Mutational analysis of a minibinder interface

The target was an ABC-type glycine betaine transport system substrate-binding domain-containing protein from Desulfuromonadales, or possibly one domain of it.

Target sequence: MVSSFAAVKKQLPFLRHGLGLIPIWVLVTALFFPHPAQACYGPKLYVGVGSDSLDSVFYELVSLYVREKTGVETVRVELKGKSPLDALEDEEVDLVPVETPAAGFDVLIGVGDLIYLLSGPRPLHDLQFTTVAPALRKLGSLLTAEQLAGLRDRVQQGKPPAAEARRFLMSQRWI

Starting binder sequence: EGFFENFFEDFEGDDDGEEFFERFREAFDEFNRERRENEGREGEEEYRERRREEYRRMNEAMRYFRERYPEEFQEFLALFE

Predicted structure:
């Protein structure tokens, strides 16, 4: 029997049904997609953070408090020497801790003169984040500079920032 | 369980803003309680998909809340202050 013509014909219709492209592409994409370790099921707020102990523990306080009160997740964005104000202006982040407030950005938290949390537009104006600013203002009204400096010092001594923030917030019953 | 799944079926014009406030607050609290009770399941795709759907429905209810009952919506926000 003549088999070469039939074999070629049968292969062409198979390829045109998209079985080789769409299913394979979907499977390959699924295999190479990162598996997030955190809950990632809504929009997130991006927080630009420096590498020091104060920024680290303050981020963990903000992140845990916001998540527990509002359900909104945050993402820590390492600034790596980029100016916090530049990161806000460029809309690379939504929130940044700074040592001095800056004109043109709202302050959601001020802890004595130790640290301030500046906000870009999304936490203030995006409906999906509407609960965040009031929660952050409450956290700021509760937190004293003495408490925050104590947490910074413990982290400088080697304590993990996330664990220290959680222990503190639970001990105060703020979460 | 979908705390917001049937939420809009009961938003007929007969409900007052105080009843809507209490229903929304309860669903919001249950949505967040579920997250806390299921920490560690974030790697499960079925769980993530359910949470994404619930979050979308919650935001739709929140938009309605703000538009229909703006005074009660401000009272809801005050719970976070």
């Amino acid at each position: 029997m003549v088999s070469s013509f039939a074999a070629v014909k049968k292969q062409l219709p198979f390829l045109r049904h998209g079985l080789g492209l769409i299913p394979i592409w979907v499977l390959v994409t699924a295999l190479f997609f990162p598996h997030p370790a955190q809950a990632c099921y809504g929009p997130k707020l991006y927080v630009g953070v420096g590498s020091d102990s104060l920024d680290s523990v303050f981020y963990e306080l903000v992140s845990l408090y916001v998540r527990e009160k509002t359900g909104v997740e945050t993402v820590r964005v390492e600034l790596k020497g980029k100016s916090p104000l530049d990161a806000l202006e460029d809309e690379e982040v939504d929130l940044v801790p700074v040592e001095t407030p800056a004109a043109g950005f709202d302050v959601l938290i001020g802890v004595g003169d130790l640290i301030y949390l500046l906000s870009g537009p999304r936490p203030l104006h995006d409906l999906q984040f509407t609960t965040v600013a009031p929660a952050l203002r409450k956290l700021g009204s509760l937190l004293t500079a003495e408490q925050l400096a104590g947490l910074r010092d413990r982290v400088q001594q080697g304590k993990p920032p996330a664990a220290e923030a959680r222990r503190f917030l639970m001990s105060q019953r703020w979460i | 369980e979908g705390f917001f799944e049937n939420f809009f079926e009961d938003f007929e014009g007969d409900d007052d803003g105080e009843e809507f406030f209490e229903r929304f607050r309860e669903a919001f609290d249950e949505f967040n309680r579920e997250r806390r009770e299921n920490e560690g399941r974030e790697g499960e795709e079925e769980y993530r998909e359910r949470r994404r759907e619930e979050y979308r429905r919650m935001n739709e209810a929140m938009r309605y809340f703000r538009e229909r009952y703006p005074e009660e919506f401000q009272e809801f926000l005050a719970l976070f202050e």

All structures and binding effects described here were computed, and none was measured.

The first step, Arg36→Thr in binder helix 2, made predicted binding far weaker. The arginine had lain against target Glu68 and formed a salt bridge with it, whereas the mutant could not be placed reliably on the target. Threonine, short and uncharged, probably could not replace that pairing, and the starting design remained the baseline.

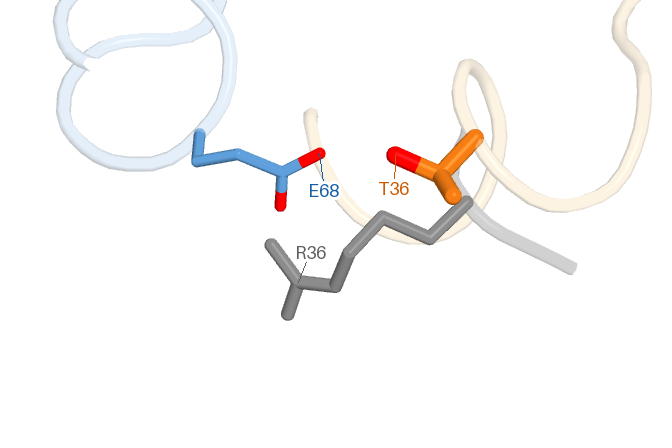
Arg36→Thr beside target Glu68, with the old side chain in gray, the new one in orange and the target in blue. Only one of the repeated predictions is pictured each time, with dashes for its possible hydrogen bonds; the text counts only contacts that most of the models share.

Predicted binding also fell sharply with the neighbouring mutation Arg35→Trp, which was discarded. Despite their like charges, binder Arg35 had rested on target Arg67 and hydrogen-bonded to its backbone, while forming a salt bridge with target Glu68. No dependable pose emerged with tryptophan, suggesting that a bulky neutral ring was ill suited to this polar site.

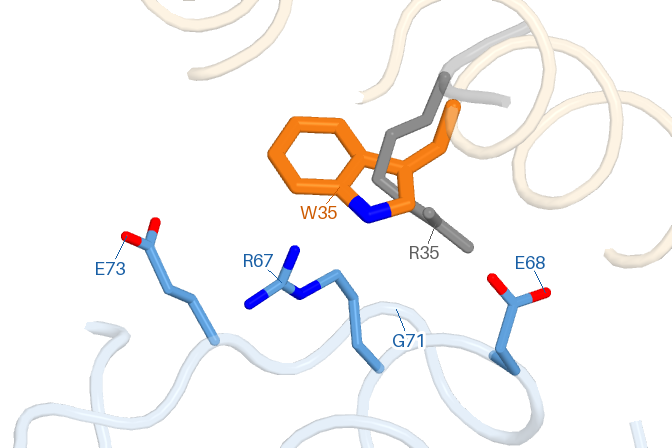
Arg35→Trp with target Arg67, Glu68, Gly71 and Glu73.

In helix 3, the combination Arg48→Trp, Tyr55→Leu, Asn59→Lys and Arg66→Leu weakened predicted binding and was not kept. The binder shifted, with Trp48 meeting target Pro43 and Lys44 instead of Tyr41, and Lys59 forming a salt bridge with target Asp126. However, Leu55 lacked the tyrosine's hydrogen bond to the backbone of target Gln128, Leu66 only grazed target Leu127, and binder Met62 lost contact with that leucine. These losses may have outweighed the gains, but no single mutation could be blamed.

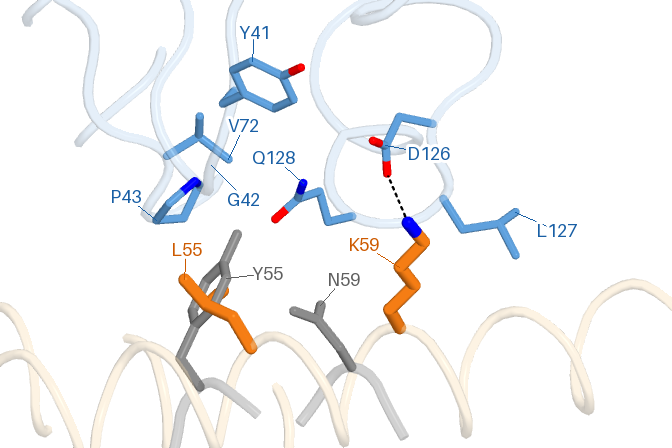
Tyr55→Leu and Asn59→Lys near target Pro43, Asp126, Leu127 and Gln128.

Asn59→Leu on its own strengthened predicted binding and gave a new baseline. Like the asparagine, the leucine sat against target Gln128, where a nonpolar side chain may have been easier to bury. Elsewhere, binder Phe76 gained contact with target Thr131, while binder Tyr55 lost its hydrogen bond to the target backbone, which therefore appeared dispensable.

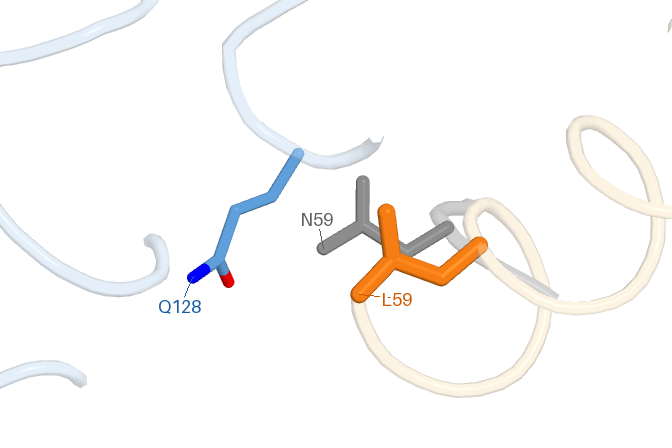
Asn59→Leu beside target Gln128.

The next step combined Arg35→Lys, Glu42→Thr, Leu77→His and Glu81→Leu; predicted binding was much weaker, and the set was dropped. In the baseline, Arg35 had hydrogen-bonded to the backbone of target Arg67, and the loop residue Glu42 to target Tyr41. Leu77 in binder helix 4 had covered target Thr130 and Thr131, while Glu81 had scarcely reached the target. The variant had no reliable pose, so lost hydrogen bonds and lost nonpolar packing both remained possible causes.

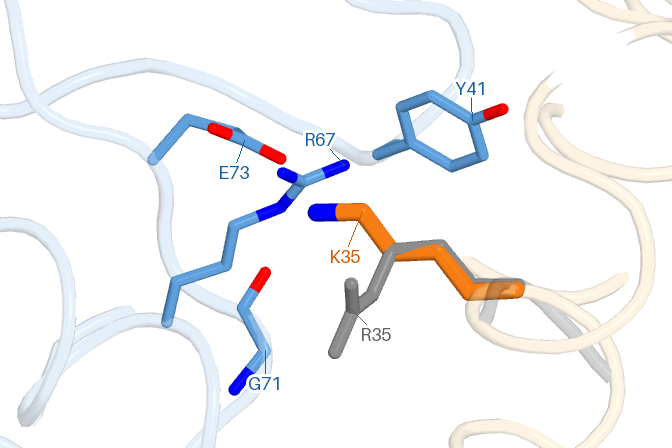
Arg35→Lys, overlaid on the earlier pose, with target Tyr41, Arg67, Gly71 and Glu73.

Met62→Phe in helix 3 gave weaker predicted binding and was rejected. The ring kept the methionine's contact with target Leu127 and also reached Thr130, and binder Arg52 met target Tyr41, but binder Phe76 came away from target Thr131. The larger, stiffer side chain may have disturbed the packing of helix 4.

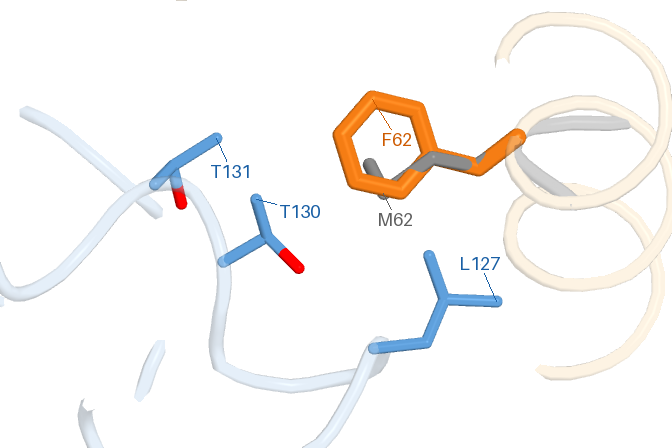
Met62→Phe near target Leu127, Thr130 and Thr131, with the old binder overlaid on the new pose.

Together, Tyr55→Phe, Gln74→Arg, Phe80→Leu and Glu81→Gln lowered predicted binding, so the baseline stood. Phe80 in binder helix 4 had spanned target Lys69, Thr70, Thr131, Pro134 and Ala135, of which leucine retained only Thr131. Phe55 kept target Pro43 but exchanged Tyr41 and Gly42 for Val72, Gln81 met target Pro134, and binder position 74 made no lasting contact in either form. Binder Asn32 gained hydrogen bonds to the target backbone. Reduced packing at position 80 was a plausible cause, though this step did not isolate it.

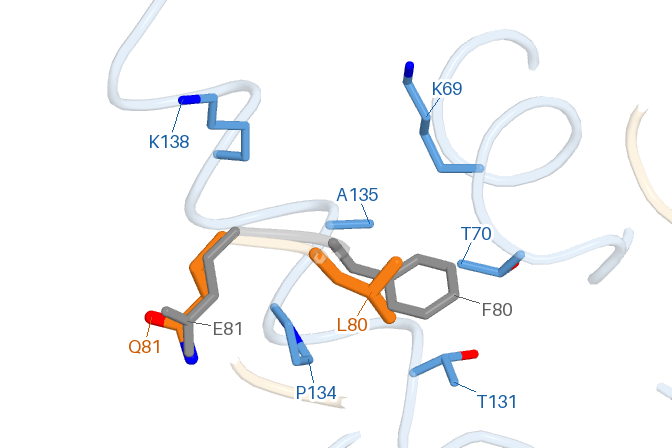
Phe80→Leu and Glu81→Gln with target Lys69, Thr70, Thr131, Pro134, Ala135 and Lys138.

With Phe80→Arg alone, predicted binding became far weaker, and the phenylalanine was retained. The mutant could not be positioned with confidence. A flexible, positive side chain was presumably a poor substitute for a ring seated among the target's threonines, proline and alanine, particularly beside target Lys69.

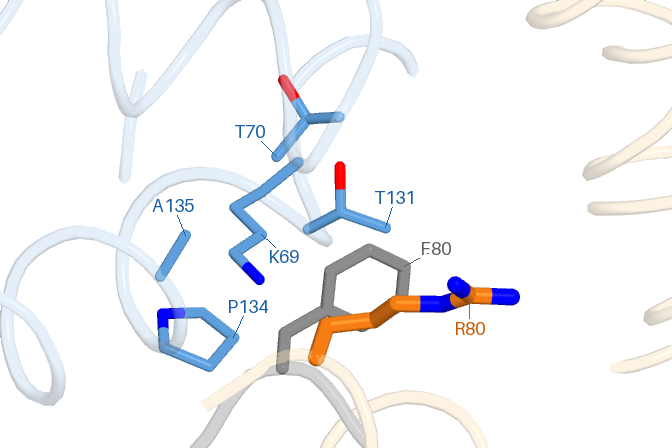
Phe80→Arg, overlaid on the earlier pose, with target Lys69, Thr70, Thr131, Pro134 and Ala135.

Arg51→Met in helix 3 left predicted binding essentially unchanged and was not adopted at this step. Both side chains lay against target Tyr41, which suggested that this contact did not need a charge.

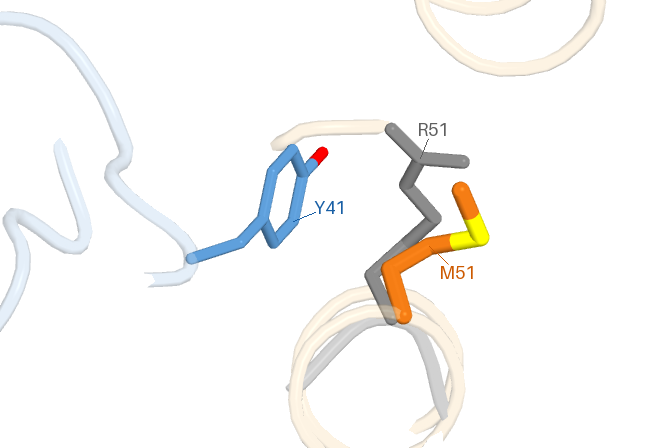
Arg51→Met beside target Tyr41, with the old binder overlaid on the new pose.

One turn along the helix, Tyr55→His made predicted binding stronger and entered the baseline. Tyrosine had touched target Tyr41, Gly42 and Pro43, whereas histidine, in a shifted pose, touched only Pro43. The smaller polar ring may have let the binder settle differently, but the contacts alone did not explain the gain.

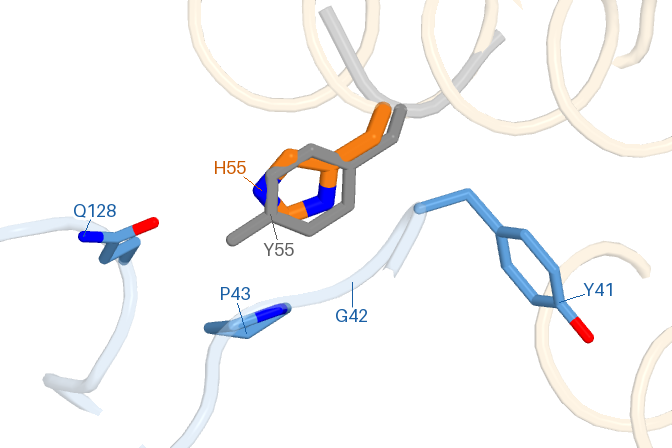
Tyr55→His with target Tyr41, Gly42, Pro43 and Gln128.

Predicted binding was about the same after Met62→Leu, so methionine stayed. In this baseline it reached target Leu127 and Thr130. Leucine kept only the former, but the binder moved and its Phe73 met target Thr130, perhaps in compensation. The site thus seemed to tolerate an aliphatic replacement better than an aromatic one.

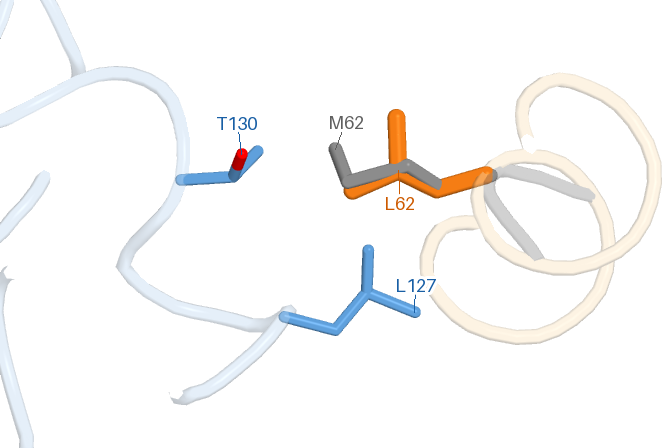
Met62→Leu with target Leu127 and Thr130.

Glu45→Pro, early in helix 3, made no appreciable difference to predicted binding, and the baseline was kept. The pose shifted, but neither residue consistently touched the target. Proline is often tolerated near the start of a helix, which may explain the lack of a penalty.

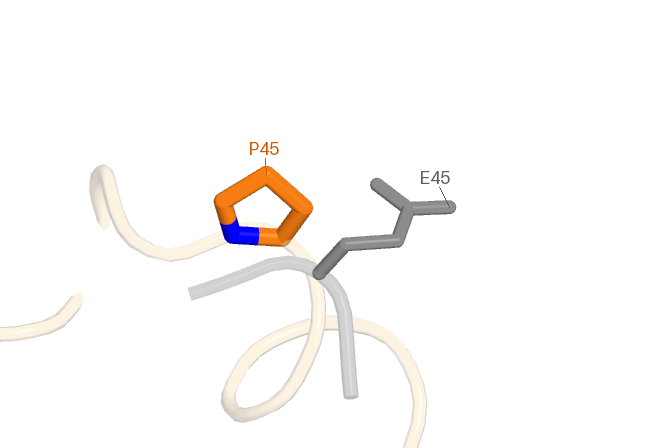
Glu45→Pro, with no target residue near enough to be drawn.

Shortening a loop side chain through Glu42→Asp was likewise neutral for predicted binding and was not carried forward. Aspartate preserved the hydrogen bond to target Tyr41 but not the packing against it. In the altered pose, binder Glu39 leaned on target Arg67, possibly offsetting the loss.

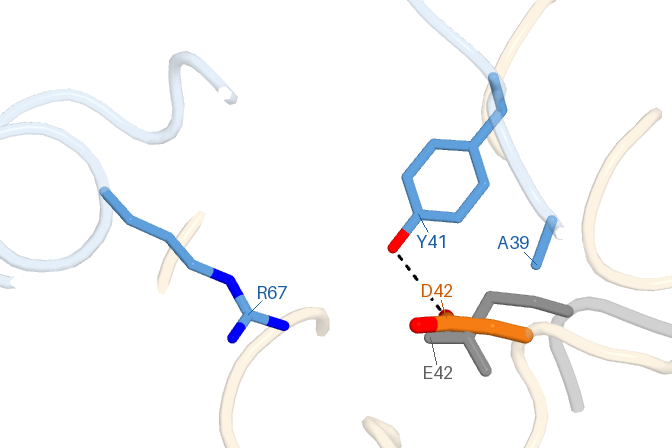
Glu42→Asp with target Ala39, Tyr41 and Arg67.

When Asn32→Leu, Glu42→Ala, Glu45→Pro and Arg51→Met were combined, predicted binding held roughly level, as did the baseline. Leu32 in binder helix 2 rested on target Thr70, which asparagine had only brushed, while Ala42 gave up the hydrogen bond to target Tyr41. Met51 still touched that tyrosine, and Pro45 stayed off the interface. Binder Arg35 moved from target Arg67 to the backbone of Gly71 and a salt bridge with Glu73. Gains and losses may have cancelled.

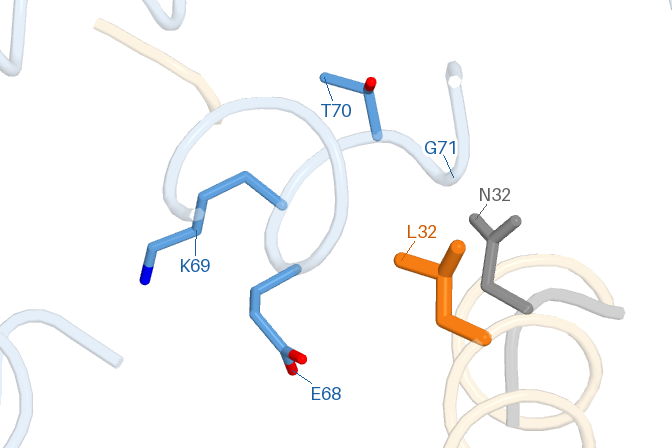
Asn32→Leu with target Glu68, Lys69, Thr70 and Gly71.

A related set, Phe31→Asn, Asn32→Leu, Glu45→Pro and Arg51→Met, produced stronger predicted binding and became the baseline. Leu32 only skimmed target residues 67 to 71, and the other three made no persistent contact, position 51 having left target Tyr41. In the shifted pose, binder Arg35 moved away from the like charge of target Arg67 to hydrogen-bond with the Gly71 backbone, and binder His55 gained a hydrogen bond to target Gln128. The benefit therefore seemed indirect. This set differed from the preceding one both in adding Asn31 and in keeping Glu42, so neither could be credited alone.

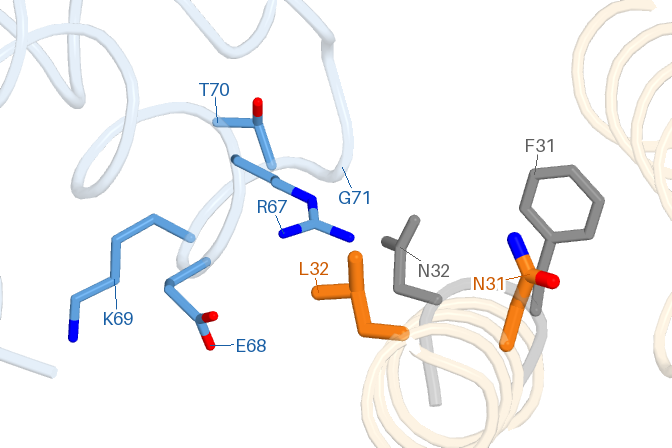
Asn32→Leu and Phe31→Asn with target Arg67, Glu68, Lys69, Thr70 and Gly71.

Arg48→Gln in helix 3 left predicted binding much as it was and was not retained. The arginine had no stable target contact in this baseline, whereas glutamine touched target Cys40 and hydrogen-bonded to the backbone of Tyr41. These additions apparently counted for little.

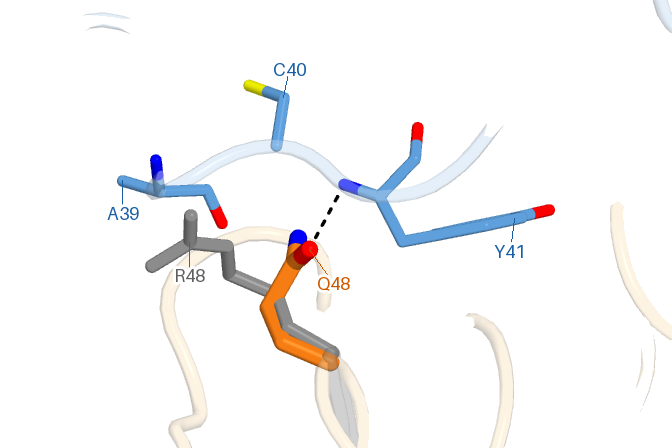
Arg48→Gln near target Ala39, Cys40 and Tyr41, with the old binder overlaid on the new pose.

The best design overall carried Phe31→Asn, Asn32→Leu, Glu45→Pro, Arg51→Met, Tyr55→His and Asn59→Leu. Its interface was modelled with confidence, and its predicted binding was far stronger than that of the starting design.

Final binder sequence: EGFFENFFEDFEGDDDGEEFFERFREAFDENLRERRENEGREGEPEYRERMREEHRRMLEAMRYFRERYPEEFQEFLALFE

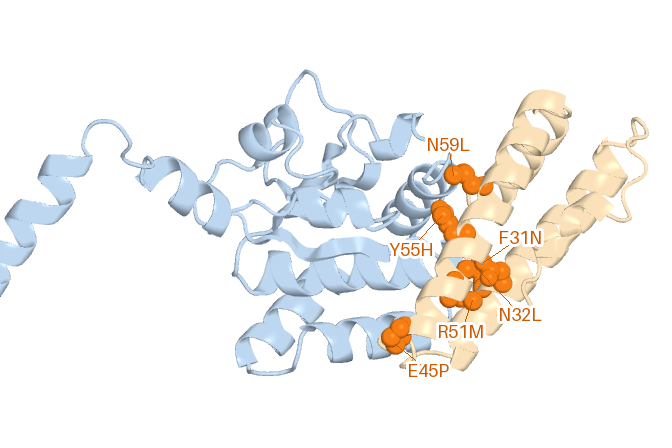
The final complex, with the target in pale blue, the binder in pale orange and the side chains that differ from the start as orange spheres.

Overall, the predictions favoured long, charged side chains in and just beyond binder helix 2. Arg36 paired with target Glu68, Arg35 with target Glu73 and the Gly71 backbone, and binder Glu39 and Glu42 with target Arg67. In helix 3 they favoured histidine at 55, against target Pro43 and Gln128, with leucine at 59 and methionine or leucine at 62 around target Leu127. In helix 4 they favoured the aromatic Phe80 among target Lys69, Thr70, Thr131 and Pro134, accompanied by binder Leu77 on target Thr130 and Thr131. Binder positions 45, 48 and 51 tolerated the single mutations tried. The predictions argued against a short neutral residue at 36, a bulky ring at 35 or 62 and a positive charge at 80, and, less certainly, against a smaller side chain at 80.